Nanobody edits at the surface of a fungal inhibitor I9 domain

A tyrosine on one strand of the target, an inhibitor I9 domain-containing protein from Rhizoctonia solani, is the landmark of this site, which runs across neighbouring strands and out onto the loops around them. The binder is a nanobody. Every structure and outcome here comes from a predictive model rather than a measurement, and real binding may differ.

Target sequence: MARPPQATPTNLAAFIPCLSGTGIPNSYLVKLKASANLDQHLVSVQAQYHNDSPPFVLQYKFNPDLINGYSASMGQSVLKRLQKRSDVEAIYQTCK

Starting nanobody: EVQLVESGGGLVQAGGSLRLSCVASGIADPLPLVAWYRQPPGNERDWVATISVGGTNYADSVKGRFTVSRDNAKNTLYLQMNSLEPEDTATYYCWDFLHQIWGQGTLVTVSS

Structure prediction before any mutation:
């Protein structure tokens, strides 16, 4: 059976699963575009998604000079919505 | 298990070039989010560069002189270092954000 035709558009954030083994369920690293403001992004995302199931929960905020991003737990619904945001570059699943 | 091994360090005169390698083992595909760090003698590890799906970031002290690249067929990340200065003397490490692991490091000594 052919794979569904779900090409990722150039404006949709990439999702990279844990490639080495077992991913940690609902645990992700979110990388923002270089032009994005991390603090403003987090204020928006925390306000919008704290009531989802599983909810968005910030785990760690990186220094923007190192990587403009953070790690967080979230469910698939939140993950898919984050991928569509114009300020998100990529989302990586973290590994056990 | 995933392991990182750096290589390519050595003694080089100021103005010279070196290319460091970081080989990942225990994984079939290239690691998607990795950084180079360096530790000057007697100092803490300093961030040098990050490579990700969306591109690369560099510390100001190395911009224009250092370039990160990858070879997916060899599961290897590279740090090309040009116009080396004595202040670049350090042990260089790669670090995988997703597994939170370090390599063992490779020593670069830049003589004046």
């Amino acid at each position: 059976m052919a794979r569904p035709p779900q090409a990722t558009p150039t404006n949709l954030a990439a999702f990279i699963p844990c490639l080495s083994g077992t991913g940690i369920p609902n645990s992700y690293l979110v990388k923002l575009k270089a032009s994005a403001n991390l603090d403003q992004h987090l204020v928006s995302v925390q306000a919008q998604y704290h009531n989802d199931s599983p909810p968005f929960v910030l785990q760690y905020k990186f220094n923007p000079d190192l990587i403009n991003g953070y790690s967080a737990s979230m469910g698939q619904s939140v993950l898919k919505r984050l991928q569509k945001r114009s300020d998100v570059e990529a989302i990586y699943q973290t590994c056990k | 298990e995933v392991q990182l091994v750096e290589s390519g360090g050595g003694l080089v005169q100021a103005g010279g070039s070196l290319r460091l390698s970081c080989v990942a083992s225990g994984i079939a595909d290239p690691l998607p989010l990795v950084a180079w760090y360096r530790q000057p003698p007697g100092n803490e590890r300093d961030w040098v560069a990050t490579i990700s799906v969306g591109g690369t970031n560099y510390a100001d002290s190395v911009k224009g002189r250092f370039t990160v690249s990858r070879d997916n067929a060899k599961n290897t990340l590279y740090l090309q270092m040009n116009s080396l200065e004595p202040e670049d003397t350090a042990t260089y490490y790669c670090w995988d954000f997703l597994h939170q692991i370090w390599g063992q490091g490779t020593l670069v000594t830049v003589s004046s």

Numbering is sequential along each chain and follows no antibody scheme. At the start, the binder's Pro32 and Leu33 in CDR1, Val53 in CDR2 and Leu98 in CDR3 all touch that tyrosine, Tyr92. The binder's Trp47, Thr50 and Phe97 meet the target loop carrying Leu66. Each trial edits the parent sequence, meaning the best design so far.

Trial 1. The edits are Pro32Ala/Leu33Phe, and the predicted verdict is strongly destabilizing for binding. In the parent, these CDR1 residues share the target's Tyr92, with Pro32 also reaching Ile16 and Leu33 reaching Leu29 and Ile67. The variant cannot be placed reliably on the target. A looser loop or an oversized ring could be responsible, and the trial does not separate them.

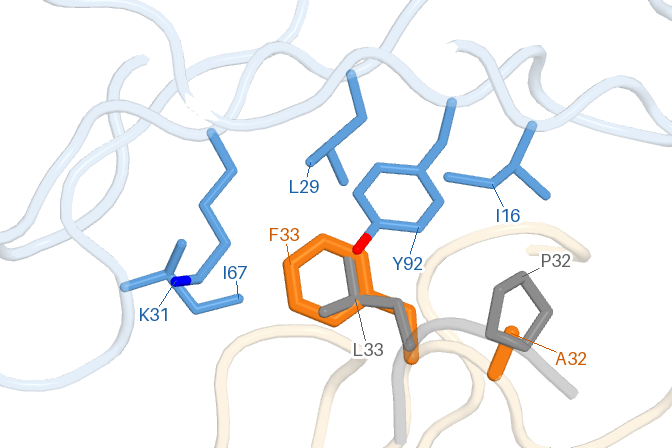
Pro32Ala/Leu33Phe near target Ile16, Leu29, Ile67 and Tyr92, with old side chains in gray, new ones in orange and target residues in blue. Dashes in these pictures mark polar contacts in a single prediction; the description keeps to bonds found in a majority of the models.

Trial 2. The Leu33Glu variant, modelled with the target, appears to be a much weaker binder. No dependable pose emerges. Leucine lies against the target's Leu29, Ile67 and Tyr92, and a carboxylate there would probably give up its water without finding a countercharge.

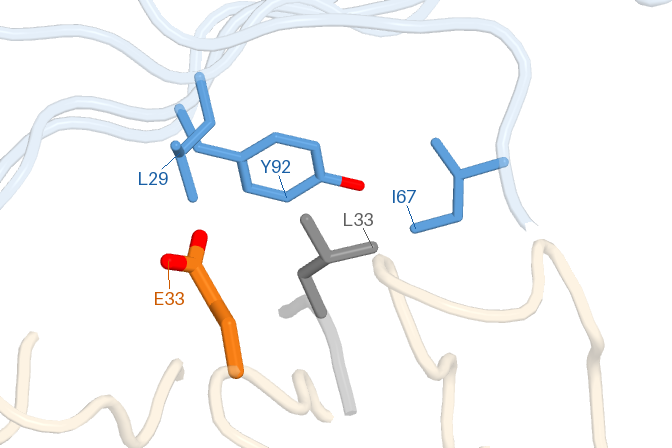
Leu33Glu with target Leu29, Ile67 and Tyr92.

Trial 3. Leu33Tyr is expected to bind far less tightly than the parent sequence. Again the model settles on no clear complex. Tyrosine offers plenty of nonpolar surface, so this result and the last suggest that the patch around target Leu29 selects for shape as well as hydrophobicity.

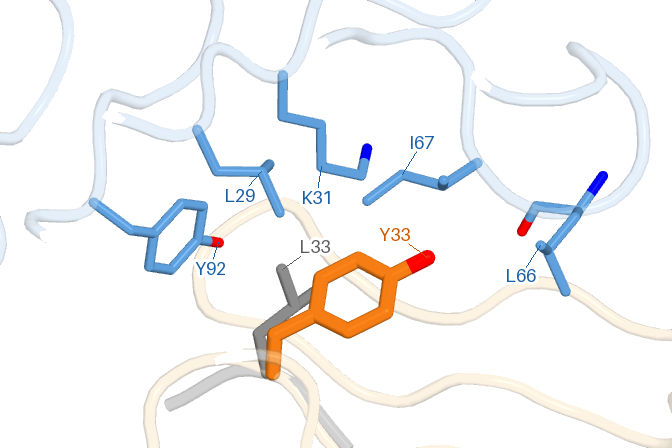
Leu33Tyr laid onto the earlier design's pose, beside target Leu29, Leu66, Ile67 and Tyr92.

Trial 4. For Leu98Lys, the computed verdict is a large loss of binding. The CDR3 leucine rests on the target's Leu29, Tyr92 and Thr94, while its backbone hydrogen-bonds to that of target Cys95. With lysine the pose becomes uncertain. The backbone bond needs no particular side chain, so the likelier problem is a flexible, charged residue where a compact hydrophobe fitted.

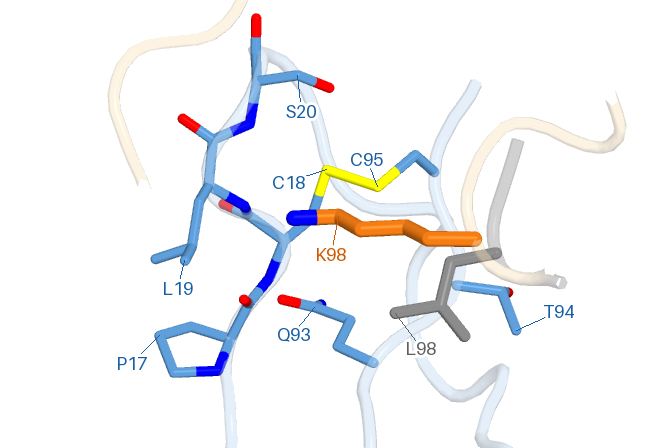
Leu98Lys laid onto the earlier design's pose, near target Leu19, Gln93, Thr94 and Cys95.

Trial 5. Phe97Leu/His99Arg looks like a stronger binder in the modelled complex. Both CDR3 positions actually shed contacts. Phe97 touched the target's Leu29, Phe62, Leu66 and Ile67, whereas Leu97 touches only Leu66. Arg99 stays against target Cys95 but lacks the histidine's hydrogen bond and packing with Ser20.

Elsewhere, the binder's Tyr37 and Trp95 close onto target Leu66 and its Gln100 bonds to target Tyr60, while its Gly54 lets go of target Glu89. The binder may be seating itself better, though neither edit can take the credit alone. Both are carried forward.

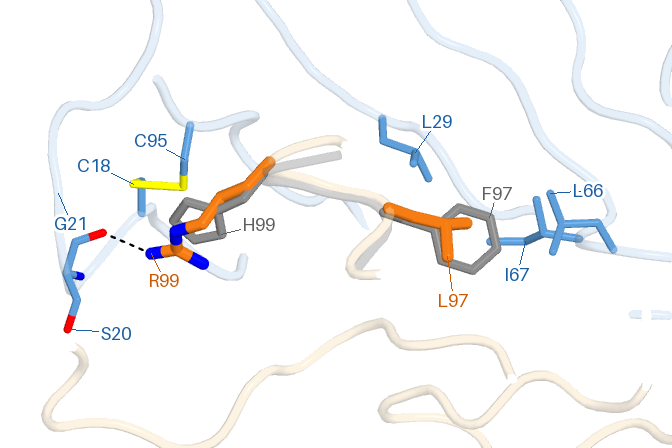
Phe97Leu/His99Arg among target Ser20, Leu29, Leu66, Ile67 and Cys95.

Trial 6. Asn57Lys is predicted to bind more tightly than the parent sequence. The CDR2 asparagine had no lasting contact. Lysine lies along the target's Asp65 and hydrogen-bonds to the backbone of Pro64 and Asp65, so its length and terminal amine seem well matched to this loop's carbonyls. The bond from binder Gln100 to target Tyr60 disappears, but Lys57 joins the parent.

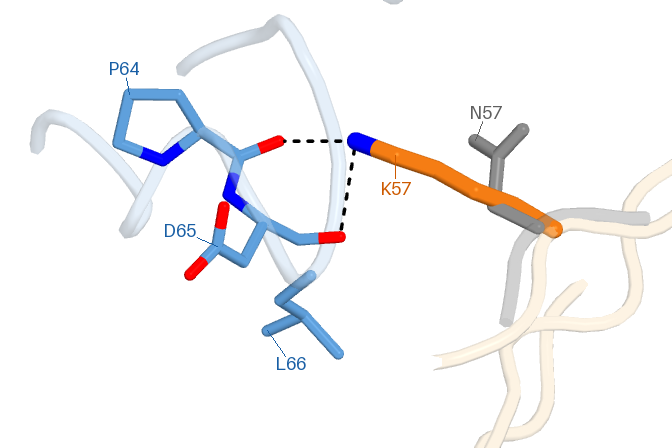
Asn57Lys beside target Pro64, Asp65 and Leu66.

Trial 7. With Asp29Tyr/Ser52Asn, the prediction is strongly destabilizing for binding. In CDR1, tyrosine keeps the aspartate's packing on target Leu19 but loses its hydrogen bond to Ser20. In CDR2, Ser52 only grazed the target's Lys31 and Tyr92, and asparagine now rests on Lys31. Binder Gln100 also regains target Tyr60. The lost polar bond may matter, but these small shifts hardly explain so large a drop.

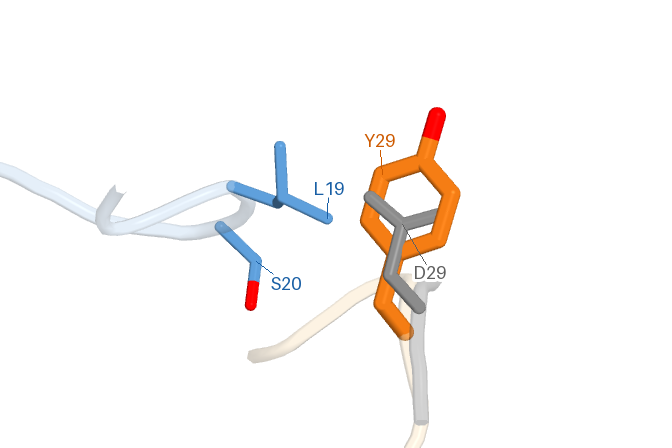
Asp29Tyr next to target Leu19 and Ser20.

Trial 8. The Pro32Lys/Ser52Asp variant, modelled on the target, is seemingly a stronger binder. Lys32 keeps the proline's contact with target Ile16, gives up Tyr92 and adds a hydrogen bond to the backbone of Pro17. Asp52 forms a salt bridge with target Lys31, supplying a charge that serine and asparagine lack.

The binder's Ile27, Asp29 and Arg99 lose contacts with target Ser20. Asp29 now bonds to the backbone of target Leu19, and Arg99 leans on target Lys96. Either new side chain could drive the gain, and both are retained.

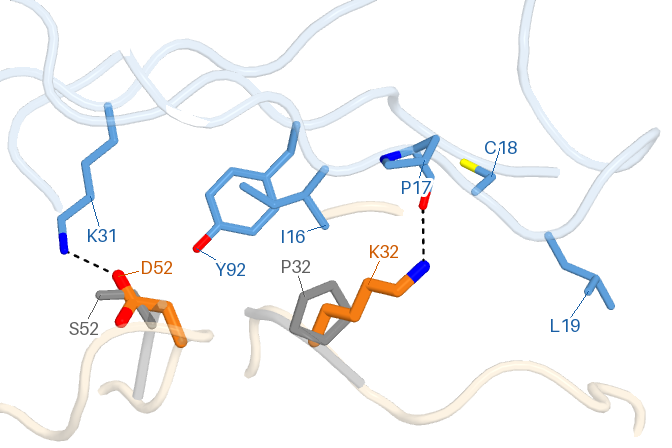
Pro32Lys/Ser52Asp with target Ile16, Pro17, Lys31 and Tyr92.

Trial 9. Leu97Arg should, by the model, bind far less tightly than the parent sequence. Leu97 by now touches both Leu29 and Leu66 of the target, and with arginine there is no trustworthy pose. A long, charged side chain is presumably hard to accommodate between two leucines.

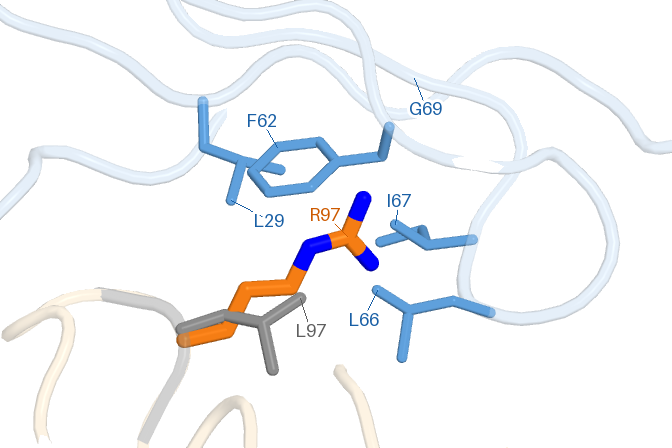
Leu97Arg laid onto the earlier design's pose, among target Leu29, Phe62, Leu66 and Ile67.

Trial 10. The edits Thr50Trp/Asp52Trp are computed to destabilize binding severely. Trp50 trades the threonine's hydrogen bond to the backbone of target Leu66 for packing on Leu66 and Ile67. Trp52 lies on target Lys31 and bonds to Glu89, but the salt bridge is gone. The binder's Leu33, Tyr37 and Val53 also lose the target's Ile67, Leu66 and Ile16, respectively, as though the two indoles in CDR2 were propping the surfaces apart.

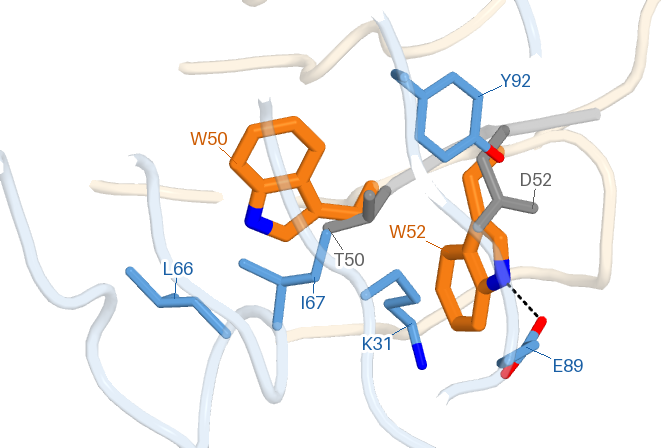
Thr50Trp/Asp52Trp against target Lys31, Leu66, Ile67 and Glu89.

Trial 11. In its modelled complex, Leu33Met appears to be a much weaker binder. Yet methionine touches the same target residues as leucine: Leu29, Ile67 and Tyr92. Farther off, binder Asp29 gains target Cys18, and binder Lys57 stops packing on target Asp65. The contacts do not account for the penalty. My inference, consistent with the other edits here, is that leucine's compact, branched shape matters.

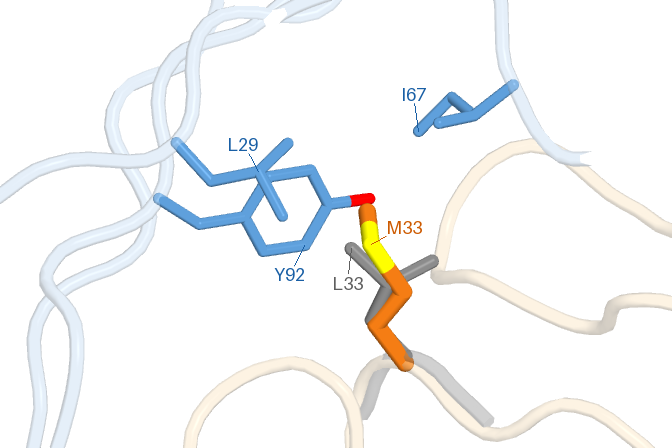
Leu33Met with target Leu29, Ile67 and Tyr92.

Trial 12. Thr50Leu/Val53Asn is expected to hold the target far less tightly than the parent sequence does. Leu50 touches target Leu66 but has no hydroxyl to bond to its backbone. Asn53 preserves the valine's contacts with target Ile16 and Tyr92, including the backbone hydrogen bond, though it puts a polar amide on a nonpolar surface.

The binder's Ala28 picks up target Thr22, and its Asp29 picks up Cys18 and Cys95. Meanwhile its Lys57 loses the Pro64 bond and Asp65 packing, and its Trp95 leaves Leu66. The hold on that target loop seems to loosen, though either edit could be the cause.

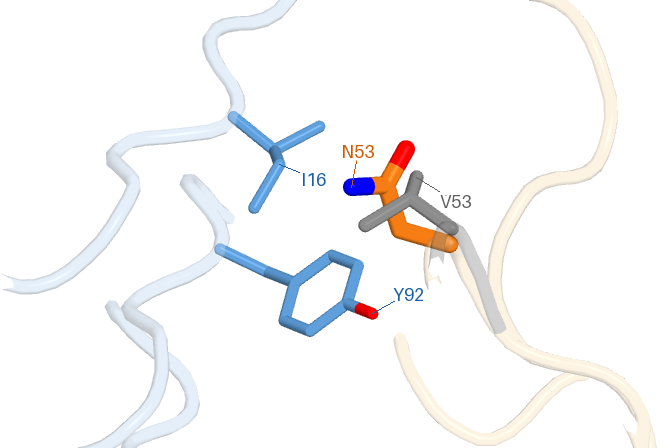
Val53Asn beside target Ile16 and Tyr92.

Trial 13. For Leu98Phe, the predicted verdict is strongly destabilizing. The parent's leucine sits on the target's Leu29 and Tyr92, with its backbone paired to Cys95, whereas the variant finds no convincing placement. Since lysine fares similarly, this position probably needs leucine's size and shape as well as its nonpolar character.

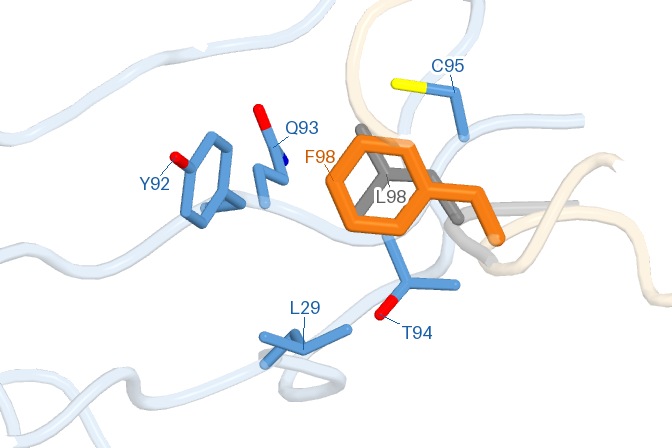
Leu98Phe near target Leu29, Tyr92, Thr94 and Cys95.

Trial 14. Leu97Phe/Arg99His, which restores two starting residues, is modelled as a much weaker binder. Phe97 keeps target Leu66 and reaches Phe62 and Ile67, but leaves Leu29. His99 keeps target Cys95 while losing the arginine's packing and backbone hydrogen bond at Lys96. The binder's Asp29 and Lys32 lose their bonds to the target backbone, and its Tyr37 comes off Leu66. This agrees with trial 5, again without separating the two positions.

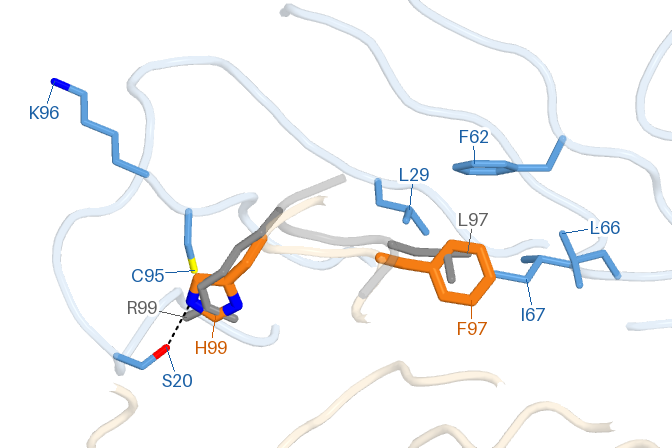
Leu97Phe/Arg99His among target Leu29, Phe62, Leu66, Cys95 and Lys96.

Trial 15. Asp29Gly/Leu33Tyr is predicted to bind far less tightly than the parent sequence. Glycine removes the side chain that bonded to and lay against target Leu19, and tyrosine replaces the leucine beside target Tyr92. The pose is unresolved. Leu33Tyr did as much alone in trial 3, so we learn little about the glycine.

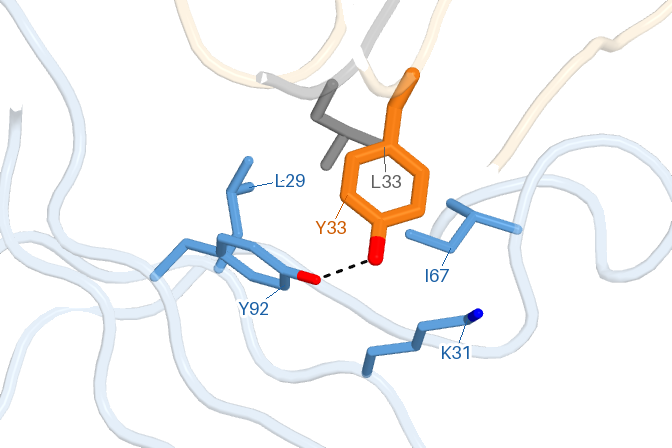
Leu33Tyr near target Leu29, Lys31, Ile67 and Tyr92.

Trial 16. The edits are Asp29Phe/Val53Tyr, and the computed verdict is destabilizing for binding. Phe29 only brushes target Leu19 and cannot make the aspartate's hydrogen bond. Tyr53 retains the valine's contacts with target Ile16 and Tyr92 and extends to Ala14 and Ala90. That wider footprint may fail to repay the loss in CDR1, or may itself be unhelpful.

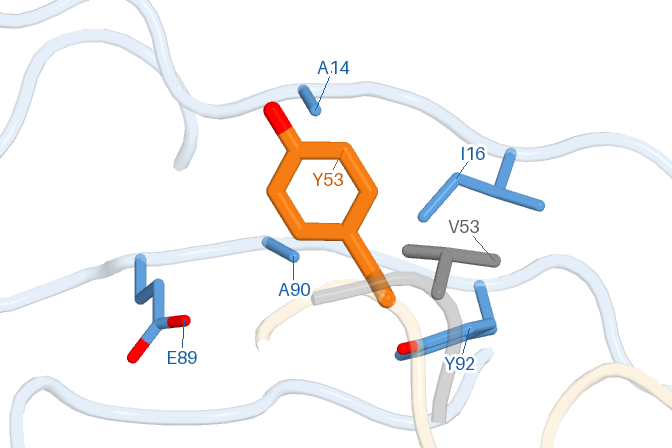
Val53Tyr with target Ala14, Ile16, Ala90 and Tyr92.

Trial 17. The Gln100Trp variant, modelled with the target, is seemingly a stronger binder. The CDR3 glutamine scarcely reached target Phe62, whereas tryptophan lies against both Tyr60 and Phe62. The broad indole plausibly covers aromatic surface that glutamine left exposed. The edit is kept.

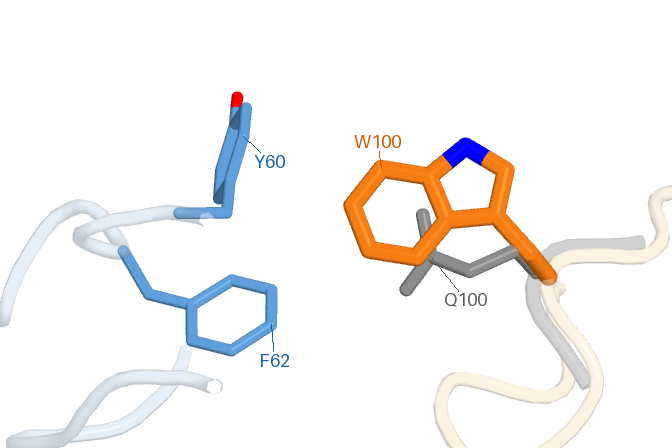
Gln100Trp against target Tyr60 and Phe62.

The best design overall carries Pro32Lys/Ser52Asp/Asn57Lys/Phe97Leu/His99Arg/Gln100Trp. It is predicted to bind far better than the starting nanobody, with a confidently modelled interface.

Final nanobody: EVQLVESGGGLVQAGGSLRLSCVASGIADPLKLVAWYRQPPGNERDWVATIDVGGTKYADSVKGRFTVSRDNAKNTLYLQMNSLEPEDTATYYCWDLLRWIWGQGTLVTVSS

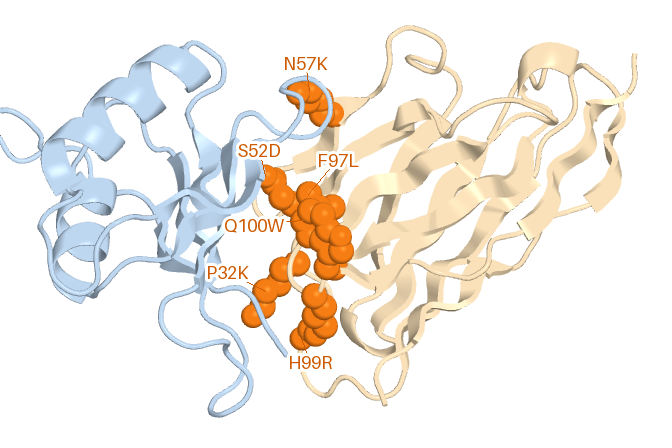
The whole final complex, with the target in pale blue, the binder in pale orange and side chains that differ from the start as orange spheres.

For this target, the predictions favor a closely fitted aliphatic centre. The binder's Leu33 and Leu98 cover the target's Leu29 and Tyr92, and neither tolerates any replacement tried. Binder Leu97 spans the target's Leu29, Phe62 and Leu66, while binder Val53 meets Ile16 and Tyr92. The binder's Tyr37, Trp47 and Trp95 gather around target Leu66.

Around that centre, the predictions favor polar side chains with definite partners. Binder Lys57 reaches the target backbone at Pro64 and Asp65, a gain seen from that edit alone. The binder's Asp29, Lys32, Thr50 and Arg99 bond to the target backbone at Leu19, Pro17, Leu66 and Lys96, respectively, and its Asp52 pairs with target Lys31, though these five were tested only in combinations. A large aromatic is favored at binder position 100, facing target Tyr60 and Phe62.

The predictions argue against charge at binder positions 33, 97 and 98, rings at 33 and 98, and even methionine at 33. More tentatively, they disfavor trading the hydrogen bonds and salt bridge at 29, 50 and 52 for bulk.